The target is a single-stranded DNA-specific 5'-3' exonuclease from Comamonadaceae.

Target sequence: MESAGLDELAGRIDGVAQAVLRLTAQLEMDGFMLGPRLTQAWREARPEHLALGVQLQASRKVLLQMAEQLDAARENRLVCQ

Starting antibody Fv, numbered sequentially along each chain: VH: QVQLQESGPGLVKPSETLSLTCTVSGFSMKGDLWHWVRQAPGKGLEWLGVISDKGNTNYNTPFTSRLTISVDTSKNQFSLKLSSVTAADTAVYYCARTQSSVLQHWGQGTLVTVSS VL: EIVLTQSPDFQSVTPKEKVTITCRASQSVVSMLHWYQQKPDQSPKLLIKHANRLESGIPSRFSGSGSGTDFTLTINSLEAEDAATYYCQQSETLPRTFGQGTKLEIK

Backbone model:
């Protein structure tokens, strides 16, 4: 039961992360912000030496994953131009 | 784990077409970008072009008239054709996979010599 | 096209010393700059991604810094196995471009 509850929570967190990724990708595509600057900010938001403990390490991991996904989406758009 | 392997003739005559295939194993090509990079003997790395799993391409400017990159996702392969080759095209040719904006996985490289 | 210029082209270094390699971009790549190591007769290997993120499995003596146009790769205590050629590469735009390379040899 605890494992199923953790799976649901992970899914809810992923849903929020995907919503943010789609919003920021749309803003970037429409020219409202510089995507590489945003992903650099996400990579720097939770420095490894300050991410003490399980909670901050997990937060850091999500930010790094979102940065990678937004950068990949941008590159795919450039190739598909 | 992802493995890339280049294959094709190691010797090509001037004015002919250089043709290479990269076979991808251990992973689906779907959703990724697939690159060709070359390195002349004793020289640096030169990016040639990229293809998506859907067949969209982008070629480095000097190669736009001679280079064709194609993909066959049912065979987990992508290929390179470089026409009208000269000795300047002698190089080690690498295939590579982009994951998250970086060239994370590289093949072992294959030397192609252009010689009369 | 974004030109990447590395410095130095070649350096002969003593083991255990600190080595610094620079990469300058002709226009801003923000943080979309990556470092590769290539040993003789081998394909390139990713070391540092996005200017300062160490790739999994790479020794912690390697680090990267910089943003915009000026970037640095640092090896804090050089080991004999680090003799190789190092390349920077930008992914800000197409075409993808590489620096000309920096060859390190051990004295």
């Amino acid at each position: 039961m605890e494992s199923a509850g953790l799976d649901e929570l992970a899914g809810r967190i992923d849903g929020v992360a995907q919503a943010v990724l789609r919003l920021t990708a749309q803003l970037e595509m429409d020219g409202f912000m510089l995507g590489p600057r945003l992903t650099q900010a996400w990579r720097e938001a939770r420095p490894e030496h300050l991410a003490l403990g399980v909670q901050l390490q997990a937060s850091r991991k999500v930010l790094l994953q979102m940065a990678e996904q937004l950068d990949a989406a941008r590159e795919n758009r450039l190739v598909c131009q | 784990q992802v493995q890339l392997q280049e294959s094709g003739p190691g010797l090509v005559k001037p004015s002919e077409t250089l043709s290479l295939t990269c076979t991808v194993s251990g992973f689906s090509m779907k959703g990724d970008l697939w690159h060709w990079v070359r390195q002349a003997p004793g020289k640096g790395l030169e990016w040639l072009g990229v293809i998506s799993d859907k067949g969209n391409t982008n070629y480095n400017t000097p190669f736009t008239s001679r280079l064709t990159i194609s993909v066959d996702t049912s065979k987990n392969q992508f290929s390179l054709k470089l026409s009208s080759v000269t000795a300047a095209d002698t190089a080690v040719y690498y295939c590579a996979r982009t994951q998250s904006s970086v060239l994370q996985h590289w093949g072992q490289g294959t030397l192609v010599t252009v010689s009369s | 096209e974004i030109v990447l210029t590395q410095s130095p082209d070649f350096q002969s270094v003593t083991p255990k010393e600190k080595v610094t390699i620079t990469c300058r971009a002709s226009q801003s790549v923000v943080s979309m700059l990556h470092w590769y190591q290539q040993k003789p007769d081998q394909s390139p290997k990713l070391l540092i991604k996005h200017a300062n993120r160490l790739e999994s499995g790479i020794p912690s003596r390697f680090s990267g810094s910089g943003s915009g146009t000026d970037f640095t790769l640092t090896i804090n205590s050089l080991e004999a196995e680090d003799a190789a050629t190092y390349y920077c590469q930008q992914s800000e735009t197409l075409p993808r471009t590489f620096g000309q390379g920096t060859k390190l040899e051990i004295k």

Nothing was measured in a laboratory; all structures and effects on binding are a model's predictions.

## Mutant 1

What does heavy p.Ser52Thr do to the starting design?

Predicted affinity rises, and this mutant becomes the parent sequence. The serine in CDR-H2 has no stable contact, whereas threonine rests against target Val79. Its extra methyl group probably supplies the nonpolar surface that a valine favors.

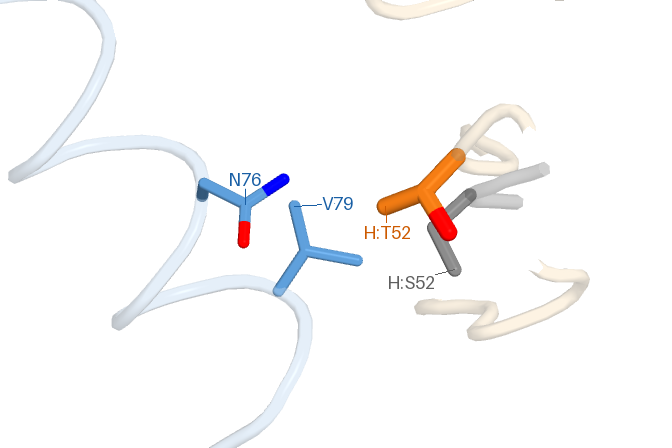
Heavy p.Ser52Thr near target Asn76 and Val79, with the old side chain gray, the new one orange and target residues blue. In every panel, a dashed line is a polar contact in that particular model; the text follows the consensus of the predictions, so the two can differ.

## Mutant 2

How does light p.Arg96Leu, in CDR-L3, fare?

It is predicted to be strongly deleterious and is dropped. The arginine forms a salt bridge with target Glu75, and with leucine the model cannot place the antibody reliably. A shorter, uncharged side chain presumably deprives the glutamate of an important partner.

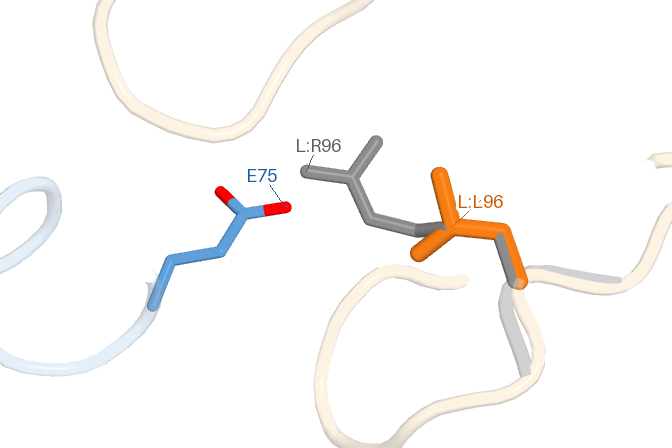
Light p.Arg96Leu laid onto the parent's pose, beside target Glu75.

## Mutant 3

What follows from heavy p.Thr57Gln + p.Ser100Arg?

Predicted affinity falls sharply, so neither swap is kept. In the parent, heavy Thr57 in CDR-H2 only grazes target Val79, while heavy Ser100 in CDR-H3 lies against target Glu68. The mutant has no dependable modelled complex, and this pair alone cannot show which swap is responsible.

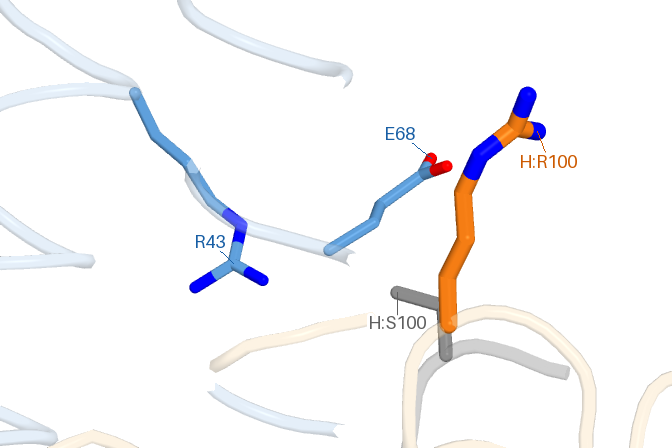
Heavy p.Ser100Arg laid onto the parent's pose, with target Arg43 and Glu68.

## Mutant 4

Does light p.Val30Tyr change the prediction?

The swap is predicted to be about neutral, and the parent sequence stays. Valine in CDR-L1 already meets target Pro36 and Arg37. Tyrosine also reaches target Gln40, and light Arg53 gains a salt bridge with target Glu68. The contacts do not explain why these additions bring no benefit.

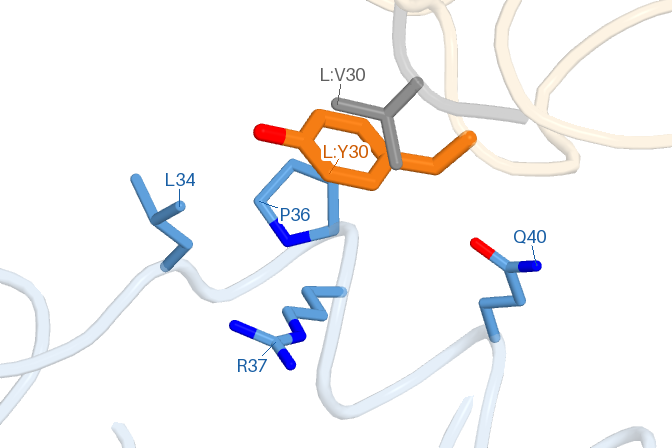
Light p.Val30Tyr with target Leu34, Pro36, Arg37 and Gln40.

## Mutant 5

What is the effect of light p.Leu94Phe?

The mutant is more likely to bind, by the model, and becomes the parent sequence. Both side chains at this CDR-L3 position touch target Leu78 and Val79, but the broader ring may cover that hydrophobic patch better. Hydrogen bonds also appear from heavy Ser100 to the backbone of target Glu68, and from the backbone of heavy Ser101 to target Glu75.

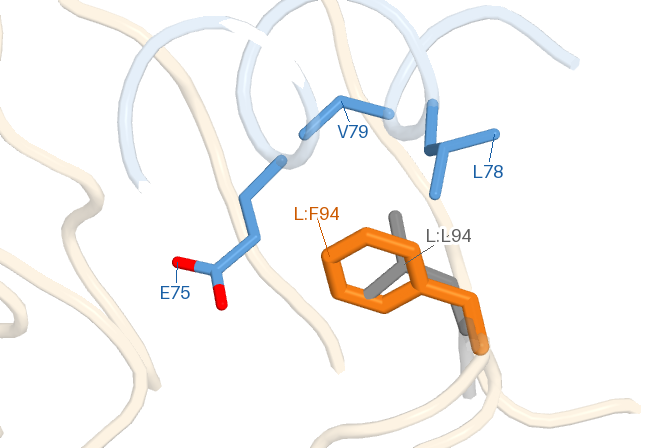
Light p.Leu94Phe with target Glu75, Leu78 and Val79.

## Mutant 6

How does heavy p.Val50Leu + light p.Arg53Tyr compare with the parent sequence?

Predicted affinity falls steeply, and the pair is discarded. Heavy Leu50 still touches target Val79, but heavy Thr52 and Asn58 no longer do, which suggests crowding in CDR-H2. In CDR-L2, the arginine lies against target Leu64, near the like charge of target Arg60. Tyrosine instead leans on target Arg43 and hydrogen-bonds to the backbone there and at Glu44. Heavy Ser100 also loses its hydrogen bond to target Glu68. Neither swap can be blamed individually.

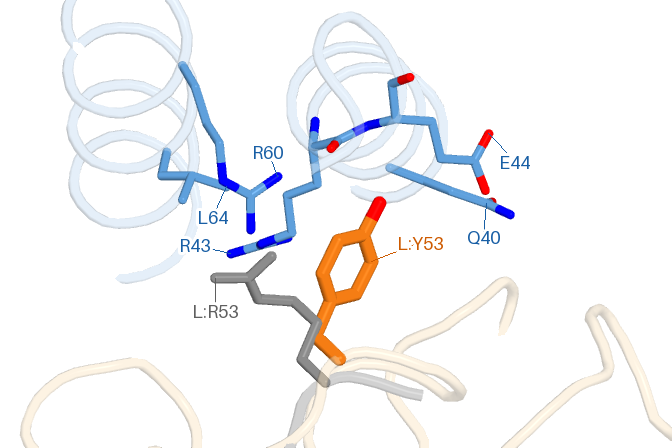
Light p.Arg53Tyr with target Arg43, Glu44, Arg60 and Leu64.

## Mutant 7

What does heavy p.Ser100Arg do alone?

By the model, the antibody is far less likely to bind, so serine stays. It sits against target Glu68 and hydrogen-bonds to its backbone, whereas arginine yields no trustworthy placement. Although a positive charge might seem suited to a glutamate, the site probably lacks room for so long a side chain.

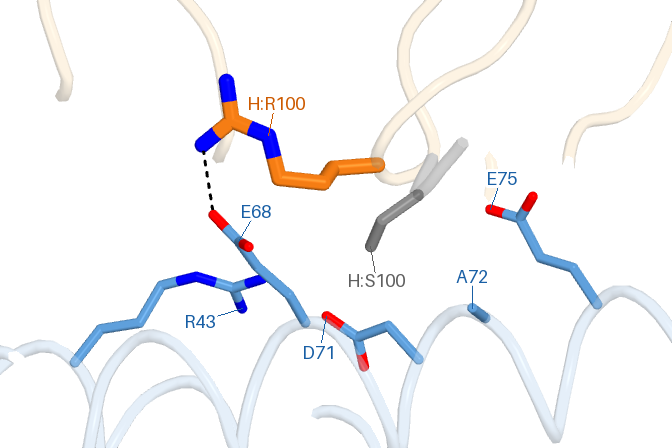
Heavy p.Ser100Arg with target Glu68, Asp71, Ala72 and Glu75.

## Mutant 8

What happens with heavy p.Gly31Asn + light p.Phe94Tyr?

The combination is predicted to be highly deleterious and is set aside. Heavy Gly31 in CDR-H1 just brushes target Asn76, while light Phe94 covers target Leu78 and Val79. Both swaps add polar groups, but the resulting complex is too uncertain to show where they go.

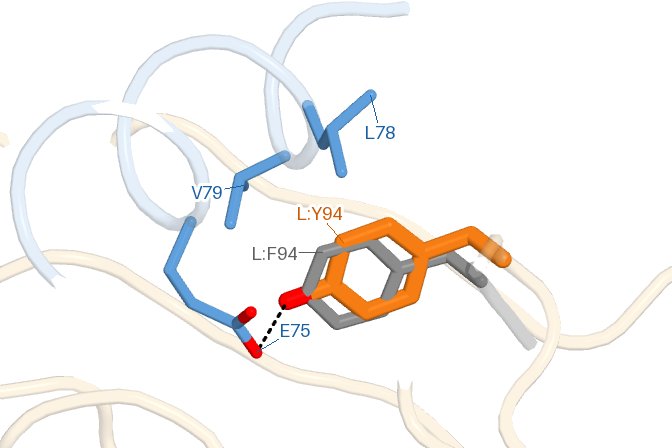
The light p.Phe94Tyr swap of this pair, with target Glu75, Leu78 and Val79.

## Mutant 9

And what about light p.Phe94Tyr by itself?

Predicted affinity again falls a long way, and phenylalanine remains. Tyrosine still meets target Leu78 and Val79, and heavy Leu33 gains contact with target Glu75, but heavy Ser100 loses its bond to the target Glu68 backbone. Since leucine and phenylalanine are both accommodated here, the hydroxyl probably fits poorly against the nonpolar patch.

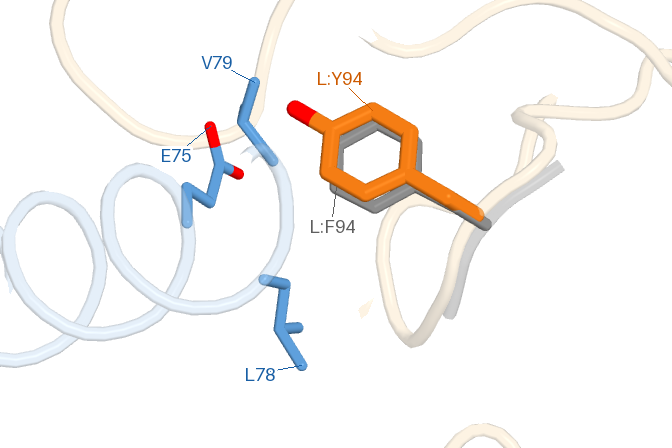
Light p.Phe94Tyr beside target Glu75, Leu78 and Val79.

## Mutant 10

How does the model judge heavy p.Gly31Tyr + p.Ser101Asp?

It finds binding much less likely, and the parent sequence stands. Heavy Gly31 scarcely reaches target Asn76, but heavy Ser101 hydrogen-bonds to target Glu75 through both backbone and side chain. The mutant has no reliable arrangement. Aspartate may repel the glutamate, though the tyrosine's bulk could also matter.

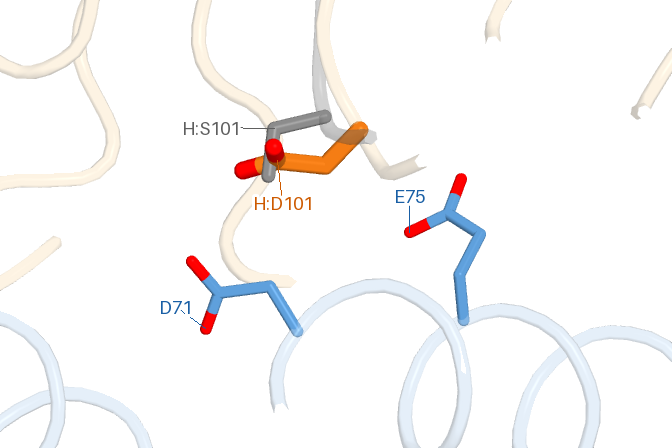
Heavy p.Ser101Asp with target Asp71 and Glu75.

## Mutant 11

What does heavy p.Ser100Lys bring?

It brings a large fall in predicted affinity and is not kept. Lysine removes the hydroxyl that bonds to the target Glu68 backbone, and the model settles on no convincing complex. As with arginine, length seems to outweigh any attraction to the acidic surface.

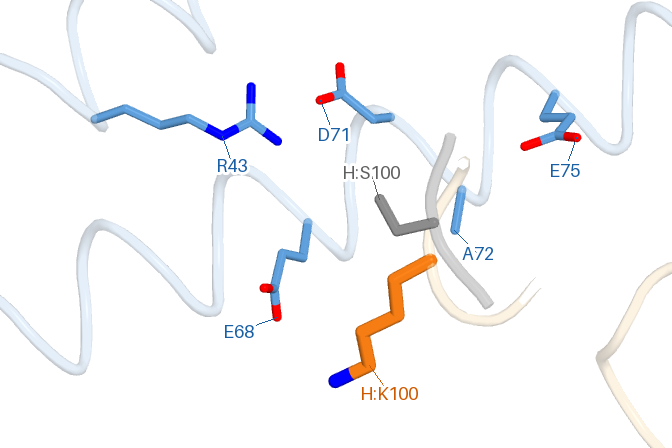
Heavy p.Ser100Lys with target Glu68, Asp71, Ala72 and Glu75.

## Mutant 12

How does heavy p.Ser100Asn perform?

It is predicted to be deleterious, though less so than lysine or arginine, and serine is retained. Asparagine stays against target Glu68 but lacks the hydrogen bond to its backbone. A modestly larger polar group apparently fits without reproducing serine's geometry.

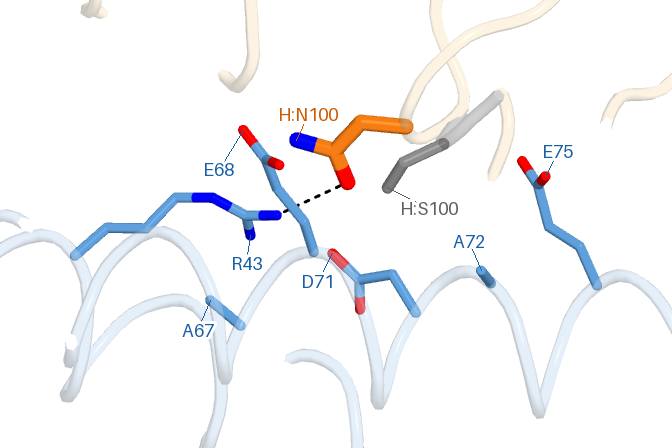
Heavy p.Ser100Asn with target Ala67, Glu68, Asp71 and Ala72.

## Mutant 13

What is expected of heavy p.Thr98Tyr?

Binding becomes far less likely, by the model, so the swap is dropped. This CDR-H3 threonine makes only glancing contact with target Glu75, yet tyrosine leaves the antibody's placement uncertain. The ring may crowd the glutamate's partners or distort the loop.

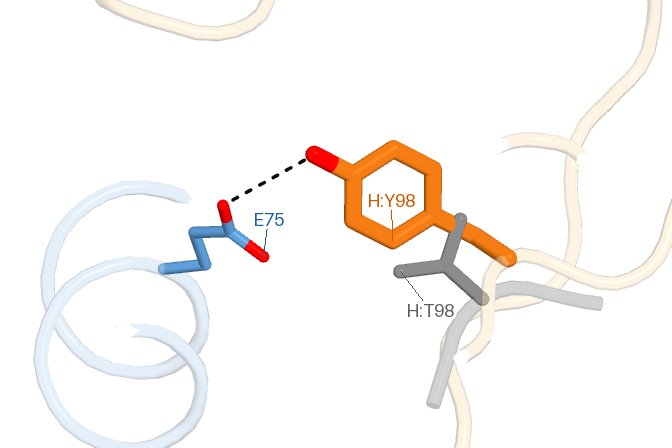
Heavy p.Thr98Tyr beside target Glu75.

## Mutant 14

Where does heavy p.Asn58Ser + p.Ser100Tyr rank?

Predicted affinity falls far below that of the parent sequence, which is kept. Heavy Asn58 and Ser100 touch target Val79 and Glu68 respectively, each hydrogen-bonding to its partner's backbone. No credible complex emerges after the swaps. Bulk at heavy position 100 would fit the earlier pattern, but its share is not isolated.

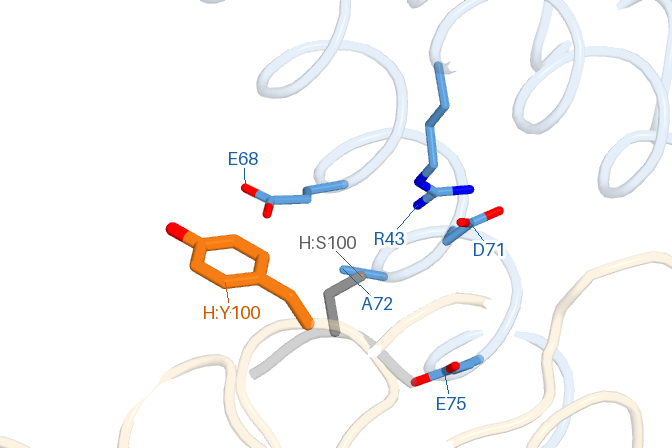
Heavy p.Ser100Tyr with target Glu68, Asp71, Ala72 and Glu75.

## Mutant 15

What results from heavy p.Asn58Lys + light p.Glu92Leu?

Predicted affinity rises sharply, and both swaps enter the parent sequence. In CDR-H2, lysine keeps the contact with target Val79, while the hydrogen bond moves from that residue's backbone to the backbone of target Gln81. In CDR-L3, glutamate only skims target Pro36 and Leu78, whereas leucine settles against Pro36. Heavy Leu33 and Asn56 also gain contacts with target Glu75 and Val79 respectively. Lysine's reach and leucine's nonpolar match to proline could both help, and their contributions cannot be separated.

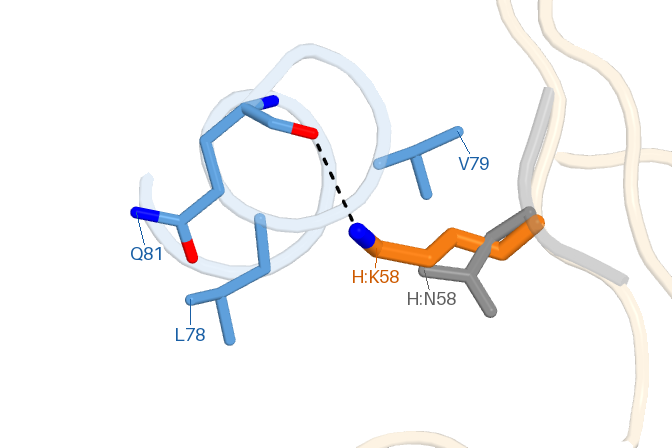
Heavy p.Asn58Lys with target Leu78, Val79 and Gln81.

## Mutant 16

How does light p.Ser91His affect the design?

It is predicted to be strongly deleterious and is left out. The CDR-L3 serine hardly meets target Glu75. Histidine hydrogen-bonds to that glutamate, which light Phe94 now touches too. However, heavy Ser100 and Ser101 lose their backbone-mediated bonds to target Glu68 and Glu75, and heavy Asn56 leaves target Val79. The ring probably makes its bond at the cost of displacing others.

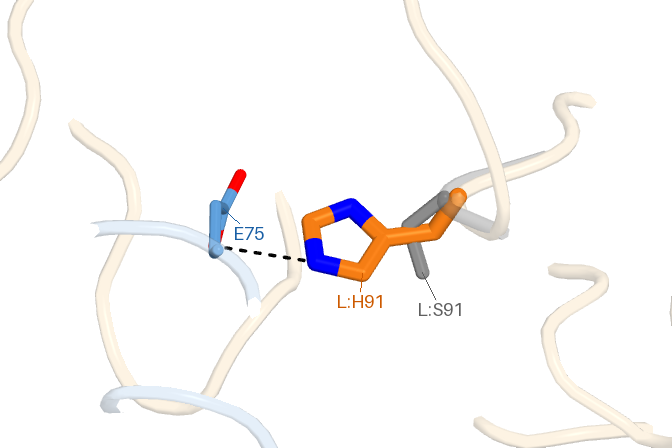
Light p.Ser91His beside target Glu75.

## Mutant 17

What comes of heavy p.Leu33Phe + light p.Ser91Phe?

The mutant is much less likely to bind, by the model, and the parent sequence holds. Heavy Phe33 in CDR-H1 keeps leucine's contacts with target Glu75 and Val79 and adds Asn76, while light Phe91 presses on the glutamate that serine only grazes. Heavy Asn56 and Lys58 leave target Val79, with the lysine gaining a bond to the target Leu78 backbone. Heavy Ser100 trades the backbone of target Glu68 for its side chain and touches target Asp71. Together, the rings seem to overfill the site.

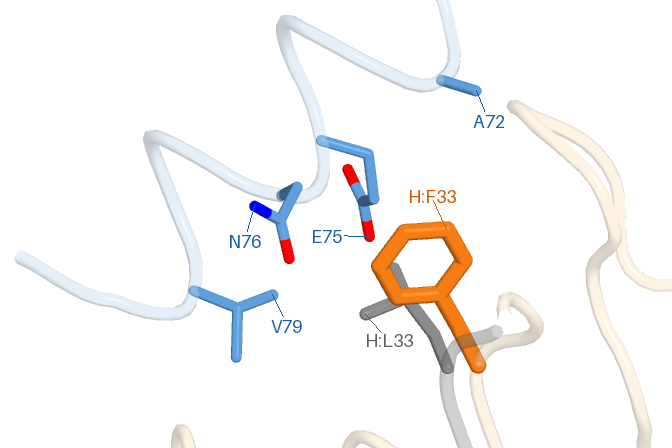
Heavy p.Leu33Phe with target Ala72, Glu75, Asn76 and Val79.

## Mutant 18

What does heavy p.Thr52Ser do in the current background?

Predicted affinity falls, so threonine stays. Serine does not hold the contact with target Val79, and heavy Val50 loses it too. Light Ser31 also loses a hydrogen bond to target Gln40. This agrees with the first mutant in suggesting that the methyl group helps seat CDR-H2.

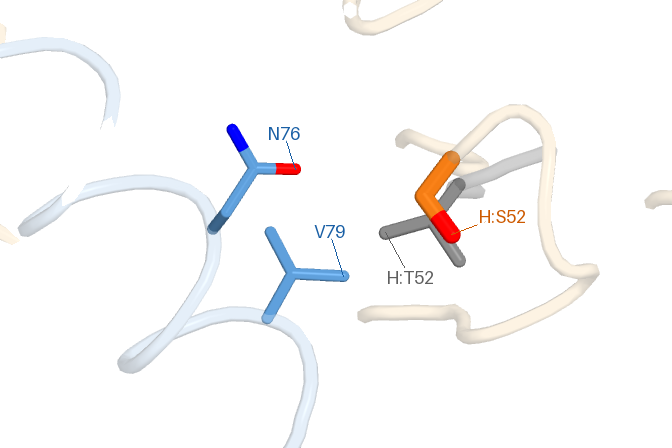
Heavy p.Thr52Ser near target Asn76 and Val79.

## What the predictions favor

The best design is mutant 15, which carries heavy p.Ser52Thr + p.Asn58Lys and light p.Glu92Leu + p.Leu94Phe. Its predicted affinity is far above that of the start.

Its sequence: VH: QVQLQESGPGLVKPSETLSLTCTVSGFSMKGDLWHWVRQAPGKGLEWLGVITDKGNTKYNTPFTSRLTISVDTSKNQFSLKLSSVTAADTAVYYCARTQSSVLQHWGQGTLVTVSS VL: EIVLTQSPDFQSVTPKEKVTITCRASQSVVSMLHWYQQKPDQSPKLLIKHANRLESGIPSRFSGSGSGTDFTLTINSLEAEDAATYYCQQSLTFPRTFGQGTKLEIK

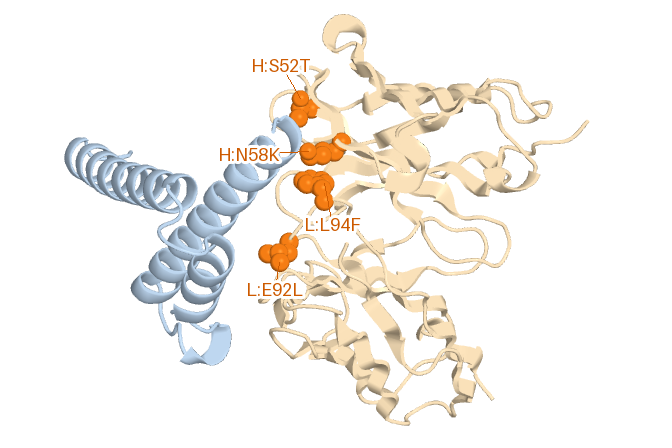
The whole final complex, with the target pale blue, the binder pale orange and side chains that differ from the start as orange spheres.

The predictions favor snug nonpolar contact around target Leu78 and Val79, supplied by light Phe94 and heavy Leu33, Val50 and Thr52. They also favor, as a pair, a long hydrogen-bond donor at heavy 58 and a nonpolar side chain at light 92 facing target Pro36. The acidic target residues Glu68 and Glu75 are best met by small serines at heavy 100 and 101 and by the positive charge of light Arg96. Light Ser31 and Ser67 hydrogen-bond to target Gln40, and light His50 to target Arg43, although no swap tests them.

The predictions disfavor removing the charge of light Arg96, adding a hydroxyl to light Phe94, and placing larger side chains at heavy 98, heavy 100 or light 91. Extra contacts alone do not ensure a rise in predicted affinity, especially when the existing CDR-H3 hydrogen bonds are lost.